Nanobody variants against a ricin B lectin domain-containing protein

A phenylalanine on a loop was the landmark of this site on the target, a ricin B lectin domain-containing protein from Dikarya. All structures and outcomes here were computed, and none was tested by experiment.

Target sequence: MLTTALVAFALAVTGLAQAPEGYRTVVIATAWDDNYVLQAAAPAQSGSAVILSSLKNAPEQQWYLKDGSTKLQLANTTLCLDAGTGRSNGSPLTVRDCVDGQASQNWIYNAEGQIVLDQAGPRKQHSGHRPGVNRDSGANFKAELCADLYFGSVRDNTPIVIWQCIAGDKNHLWSAADVTV

Starting nanobody: EVQLVESGGGVVQPGGSLRLSCAASGFTFSDYPMHWVRQAPGKGPEWVSSIGPYGDRTLYADSVKGRFTISRDNSKNTLYLQMNSLRPEDTALYYCARTDGFYGPEQFLESFLDYSSQGTLVTVSS

Folding the sequences together gives this model.
């Protein structure tokens, strides 16, 4: 108890880029050009835009990532990737204070390389997929939503947005690379 | 030098149709998302529609969804706006615009203020 808690607490207090247990600290590059990565607009605060930016050794470009449904937390902050309330194509992504159970902050980085908003819920299909709750013969089924490079523009400050996932679309495809010193 | 030349405007009755064109030159058209913006008399500019560089991604303002269709032909360096079911409130000067690095549709209009072009006038009246 004391030894383990002290070590973990001390690392968090010193501000070292130590990922939480089970997480990797990564940069997240667009499939278009691995020299361009996801960044919180600096200086990062709740509500800051998430943009594409040329890779540099900046803290606003480093994220905690793990397998499965997870928050995408900006390293050494309490800020998480957030889809907000807008679900329309082109709705911008921001960082916001991390909130456990906040549906707009749960993402899955899947085997195809997409970062998909986890719409579990009540949106978890408990009440809604299939005939009953989806209402749904497909009419009310929520499409998967991807983190998307706005119109594929590989440039500094291009917004990262919500877009309905399109299989194989490079604007949805991201590679994660471990941060090295 | 970048040039964007709009055409196809005119006077139509409510319920009518028009097709606008925008001829682009002076840049690699197929590399850029393109946009339609309109400005009604006495009002500020309003974003209408956007299309991605490959033509496979489109966005529309709620006021025009289902009535307007944006398209492009990259082999002709031309952007289009098909306008159906026109209403008097669609009366405006219509511009096409190129952007790069801009922060989504809501922020587009700040960048648009730096562009200079003639536009094409659409008048919808009975």

Residues are numbered sequentially along each chain, without an antibody scheme. That phenylalanine, target Phe151, initially lay against binder Pro33, Ser50, Pro53, Arg57 and Leu59. Below, mutated positions belong to the binder and the residues they touched to the target. The starting nanobody was the first running best.

Trial 1. The mutations were Gly52 to Thr and Phe102 to Pro. The glycine had grazed Phe151, and the phenylalanine had rested on Tyr150. When both were introduced, predicted binding was greatly weakened. No reliable placement emerged; threonine may have crowded Phe151, or proline distorted the binder's loop.

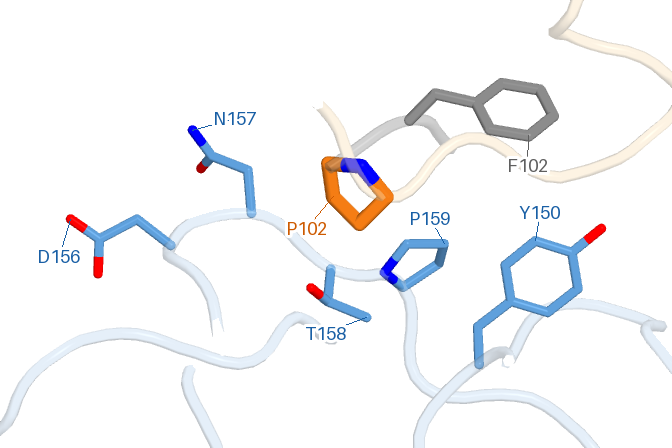
Phe102 to Pro, with the old side chain gray, the new one orange, and target Tyr150 and Asp156 through Pro159 blue. Only one of the repeated predictions is pictured each time, with dashes for its possible hydrogen bonds; the discussion ignores those that don't recur across predictions.

Trial 2. Gly52 to Arg, beside Phe151, accompanied Arg57 to Phe. Arg57 had formed salt bridges with Asp148 and Asp169 while lying against Phe151, Trp163 and Asn171. In this variant, modelled recognition was far poorer than in the running best. Its position was uncertain, but phenylalanine could not have kept those salt bridges.

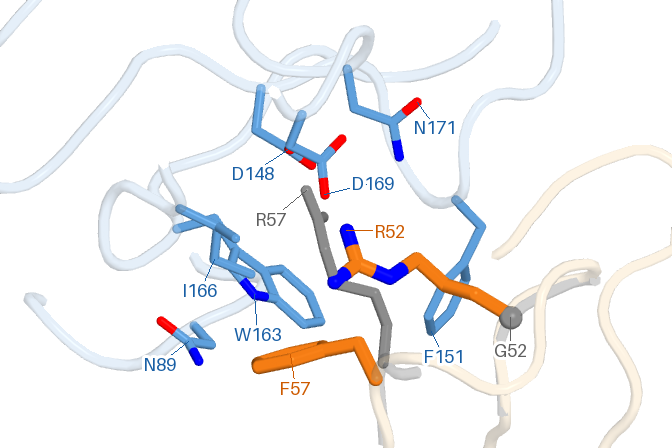
Arg57 to Phe and Gly52 to Arg, overlaid on the earlier pose near target Asp148, Phe151, Trp163 and Asp169.

Trial 3. Arg57 to Tyr replaced the same arginine, and Tyr103 to Gln replaced a ring that had brushed Asn157 and Pro159. Of the two designs, the better predicted binder was the running best, by far. The variant's contacts were unresolved; losing the positive charge beside the target's aspartates was a plausible cause.

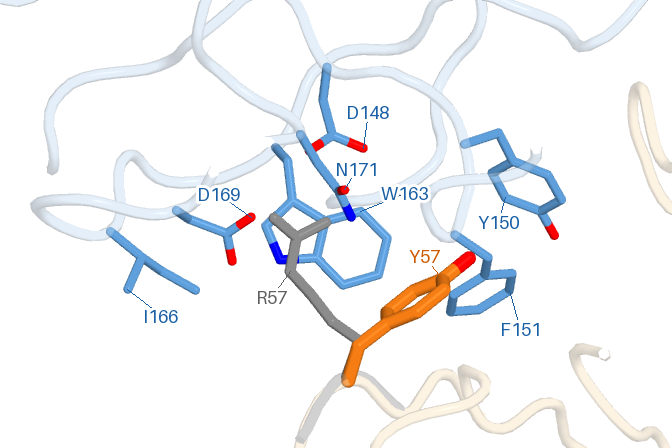
Arg57 to Tyr, overlaid on the earlier pose near target Asp148, Phe151, Trp163 and Asp169.

Trial 4. Pro33 to Ala altered a contact with Phe151, and Gly104 to Leu added a side chain where glycine had skimmed Tyr150 and Pro159. With both included, the variant was expected to outbind the running best by a wide margin, and both were carried forward. Ala33 still met Phe151, while Leu104 settled against Pro92, Tyr150 and Pro159. Covering that nonpolar patch probably helped, although neither mutation was tried alone.

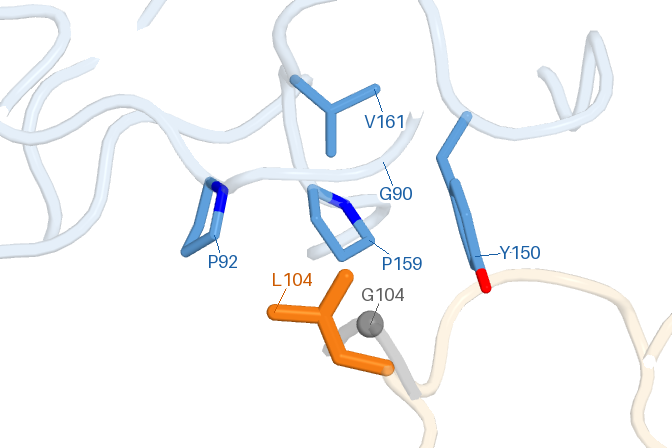
Gly104 to Leu, with target Pro92, Tyr150, Pro159 and Val161.

Trial 5. Gly52 to Ile added bulk beside Phe151, and Arg57 to Ala shortened the partner of Asp148 and Asp169. When these entered the new running best, computed binding fell sharply. No dependable complex formed in the prediction, perhaps through crowding, lost salt bridges or both.

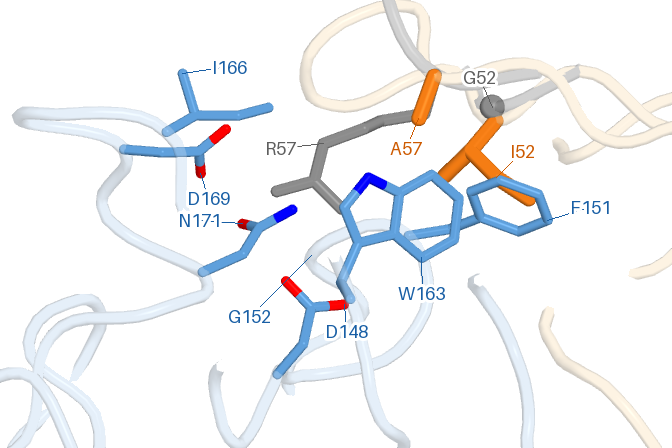
Arg57 to Ala and Gly52 to Ile, overlaid on the earlier pose near target Asp148, Phe151, Trp163 and Asp169.

Trial 6. Leu59 to Phe came with Tyr103 to Phe. The leucine had nestled among Asn89, Tyr150, Phe151 and Trp163, while the tyrosine had just reached Tyr150. Predicted recognition was much poorer than in the running best. The variant could not be placed with confidence; a rigid ring may not have fitted the leucine's space.

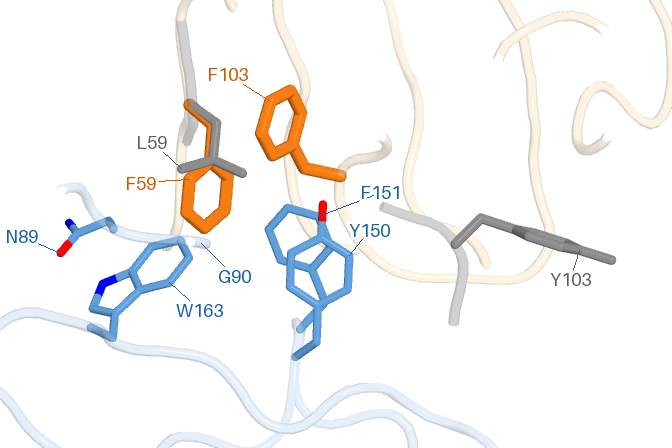
Leu59 to Phe and Tyr103 to Phe, overlaid on the earlier pose near target Asn89, Tyr150, Phe151 and Trp163.

Trial 7. The mutations were Asp100 to Trp and Phe102 to Tyr. Asp100 had made a salt bridge with Arg155 and a backbone hydrogen bond to Ser153, and Phe102 by now lay on Thr158. Of the two designs, the running best was much the better modelled binder. New contacts were unclear, but tryptophan lacked the charge that presumably suited Arg155.

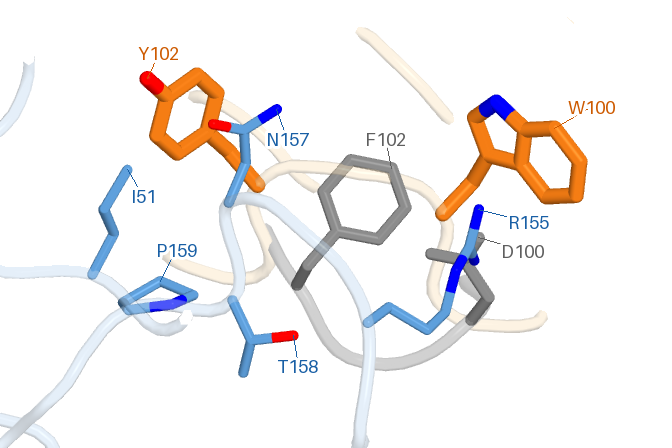
Phe102 to Tyr and Asp100 to Trp, with target Arg155, Asn157, Thr158 and Pro159.

Trial 8. Tyr54 to Phe changed a faint contact with Trp32 and Phe151, and Leu59 to Tyr changed the leucine beside Tyr150, Phe151 and Trp163. With these included, the variant was predicted to fall far short of the running best. It found no convincing placement, again suggesting that position 59 had little room for a ring.

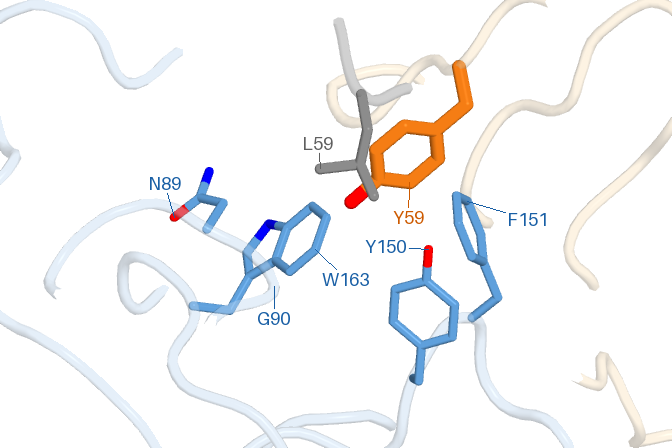
Leu59 to Tyr, with target Asn89, Tyr150, Phe151 and Trp163.

Trial 9. Leu104 to Phe enlarged the residue on Pro92, Tyr150 and Pro159, and Gln107 to Glu charged one that had grazed Pro159. When both were introduced, predicted binding weakened markedly. The arrangement was uncertain; phenylalanine may have matched the patch less well, or the added charge may have been costly.

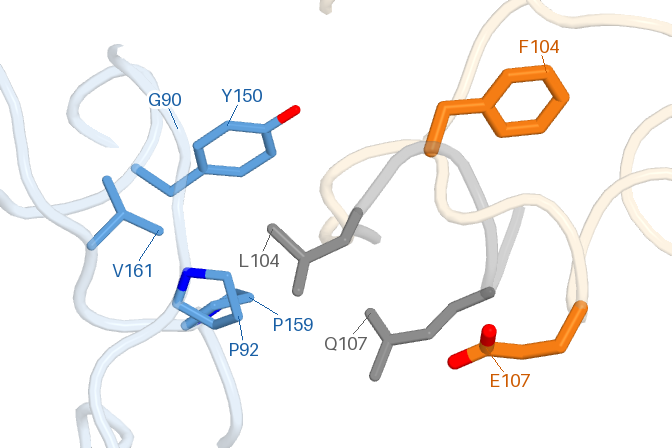
Leu104 to Phe and Gln107 to Glu, overlaid on the earlier pose near target Pro92, Tyr150 and Pro159.

Trial 10. Ile51 to Leu and Tyr103 to Pro replaced residues in marginal contact with Phe151 and Tyr150, respectively. Computed recognition was far poorer than in the running best. No trustworthy placement resulted, which such light contacts did not explain; proline may have reshaped the binder's loop.

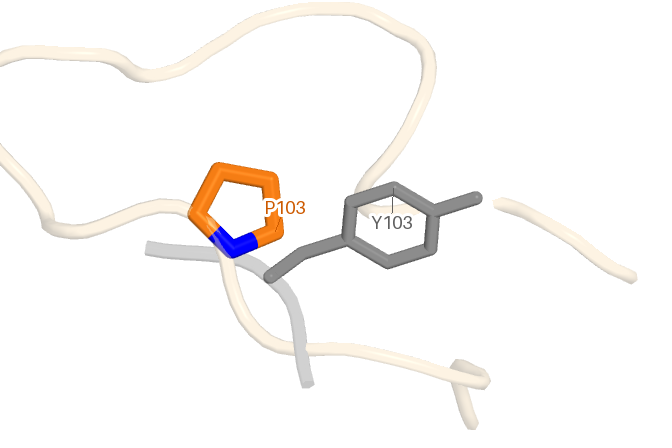
Tyr103 to Pro, with no target residue near enough to be drawn.

Trial 11. Gly52 to Ile, at the edge of Phe151, was paired with Pro105 to Met, where proline had brushed Tyr150. The better predicted binder of the two was easily the running best. The variant's interface was unresolved even with Arg57 intact, suggesting that position 52 needed to stay small, though losing the proline's rigidity could also have mattered.

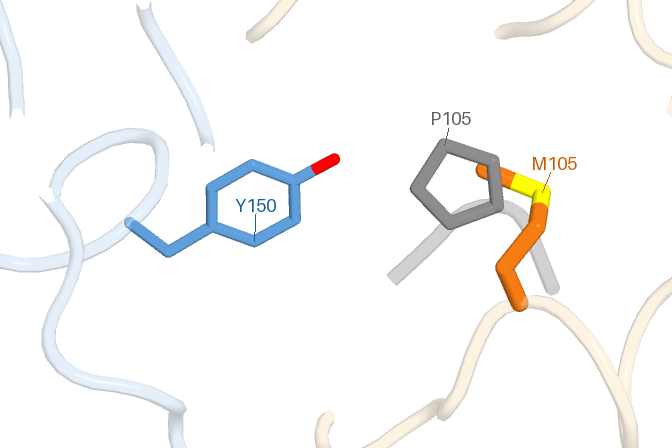
Pro105 to Met, overlaid on the earlier pose near target Tyr150.

Trial 12. Arg57 to Thr replaced the partner of Asp148 and Asp169, and Asp100 to Leu replaced that of Arg155. Carrying both, the binder was expected to underperform the running best severely. Its position was indeterminate, plausibly because neither neutral side chain could form a salt bridge.

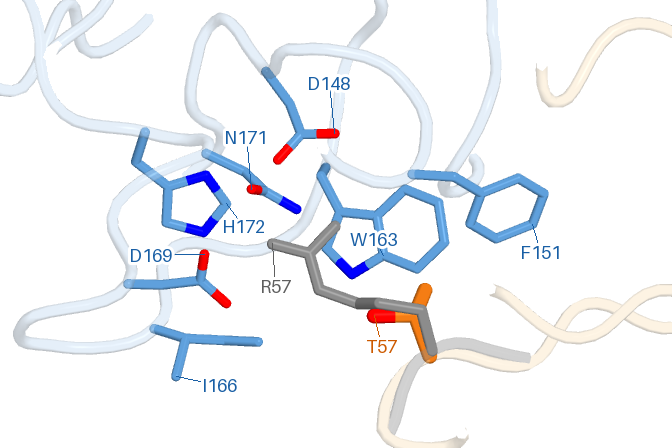
Arg57 to Thr, overlaid on the earlier pose near target Asp148, Phe151, Trp163 and Asp169.

Trial 13. Gly101 to Ala joined Tyr103 to Phe. The glycine had lightly touched Tyr150, Ser153 and Thr158, and the tyrosine only Tyr150. When these were introduced, modelled binding was weakened. Ala101 lost the touch on Thr158 while the other light contacts remained, too little change to explain the result. Because this variant kept a defined placement with Phe103, Phe59 seemed the likelier problem in trial 6.

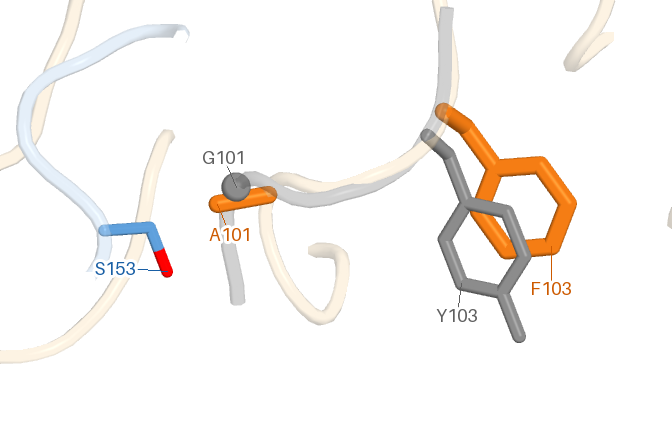
Gly101 to Ala and Tyr103 to Phe, with target Ser153.

Trial 14. Asp100 to Ser changed the residue engaging Ser153 and Arg155, and Leu104 to Pro the one covering Pro92, Tyr150 and Pro159. Predicted recognition was far below that of the running best. No reliable complex emerged; the variant had probably given up both a charge pair and nonpolar coverage.

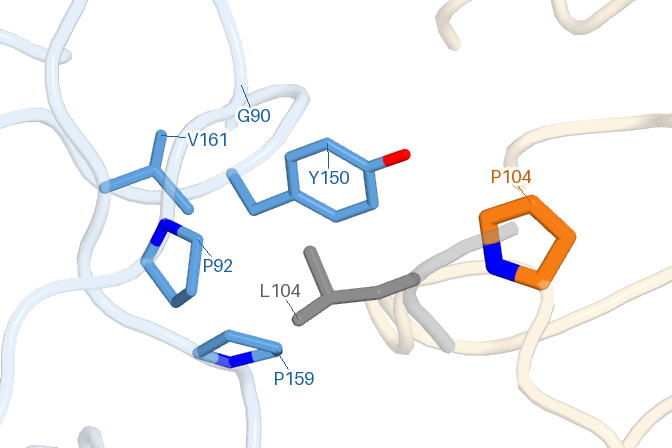
Leu104 to Pro, with target Pro92, Tyr150, Pro159 and Val161.

Trial 15. Ala33 to Ile and Phe102 to Arg replaced residues resting on Phe151 and Thr158, respectively. Of the two designs, the better predicted binder was the variant, which became the running best. Ile33 stayed on Phe151, Arg102 lay against Arg155 and Asn157, and binder Asp56 no longer sat close to the like-charged target Asp169. Fuller packing or reduced repulsion may have helped, but the mutations were not separated, and neighboring arginines offered no obvious electrostatic gain.

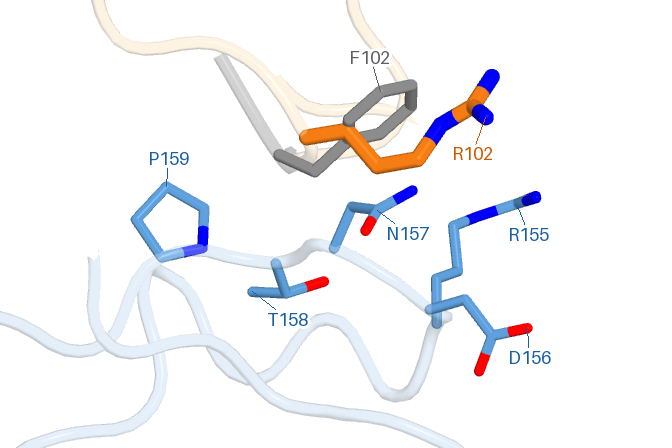
Phe102 to Arg, with target Arg155 through Pro159.

Trial 16. Ile51 to Trp enlarged a residue that had scarcely reached Phe151, and Arg57 to His replaced the arginine bridging Asp148 and Asp169. With both included, the variant was predicted to trail the running best by a long way. Trp51 still only grazed Phe151. His57 kept contact with Phe151 and Trp163 and hydrogen-bonded to Asp169 and Asn171, but the salt bridges were gone, suggesting that hydrogen bonds were an inadequate substitute.

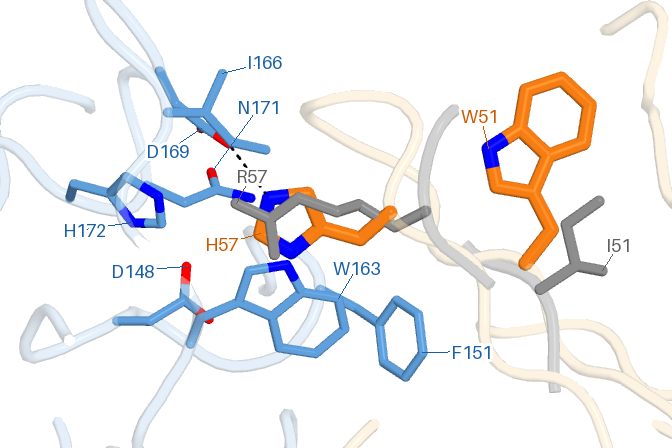
Arg57 to His and Ile51 to Trp, with target Asp148, Phe151, Trp163, Asp169 and Asn171.

The best design overall came from trial 15 and differed from the start by Pro33 to Ile, Phe102 to Arg and Gly104 to Leu. It was predicted to bind far better than the start, with moderate confidence in its interface.

Final nanobody: EVQLVESGGGVVQPGGSLRLSCAASGFTFSDYIMHWVRQAPGKGPEWVSSIGPYGDRTLYADSVKGRFTISRDNSKNTLYLQMNSLRPEDTALYYCARTDGRYLPEQFLESFLDYSSQGTLVTVSS

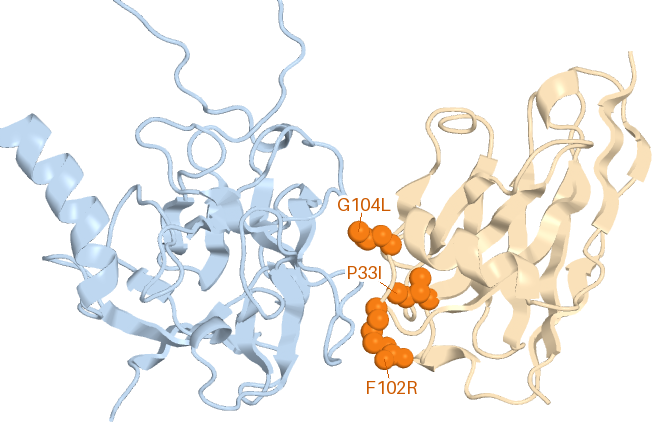
The final complex, with the target pale blue, the binder pale orange and side chains that differ from the start as orange spheres.

The predictions favored a binder that set aliphatic side chains against the target's rings: Ile33 on Phe151, Leu59 among Tyr150, Phe151 and Trp163, and Leu104 across Pro92, Tyr150 and Pro159. Binder Ser50 also met Phe151 but was never varied. They favored matched charges too, with binder Arg57 facing target Asp148 and Asp169, and binder Asp100 facing target Arg155. Arginine was accommodated at binder position 102, though its own contribution was unknown.

Because mutations always came in pairs, the cautions are inferences. The predictions favored keeping the binder's Gly52 and Gly101, and avoiding any loss of charge at 57 or 100, aromatic rings at 59 or 104, and prolines at 102 through 104.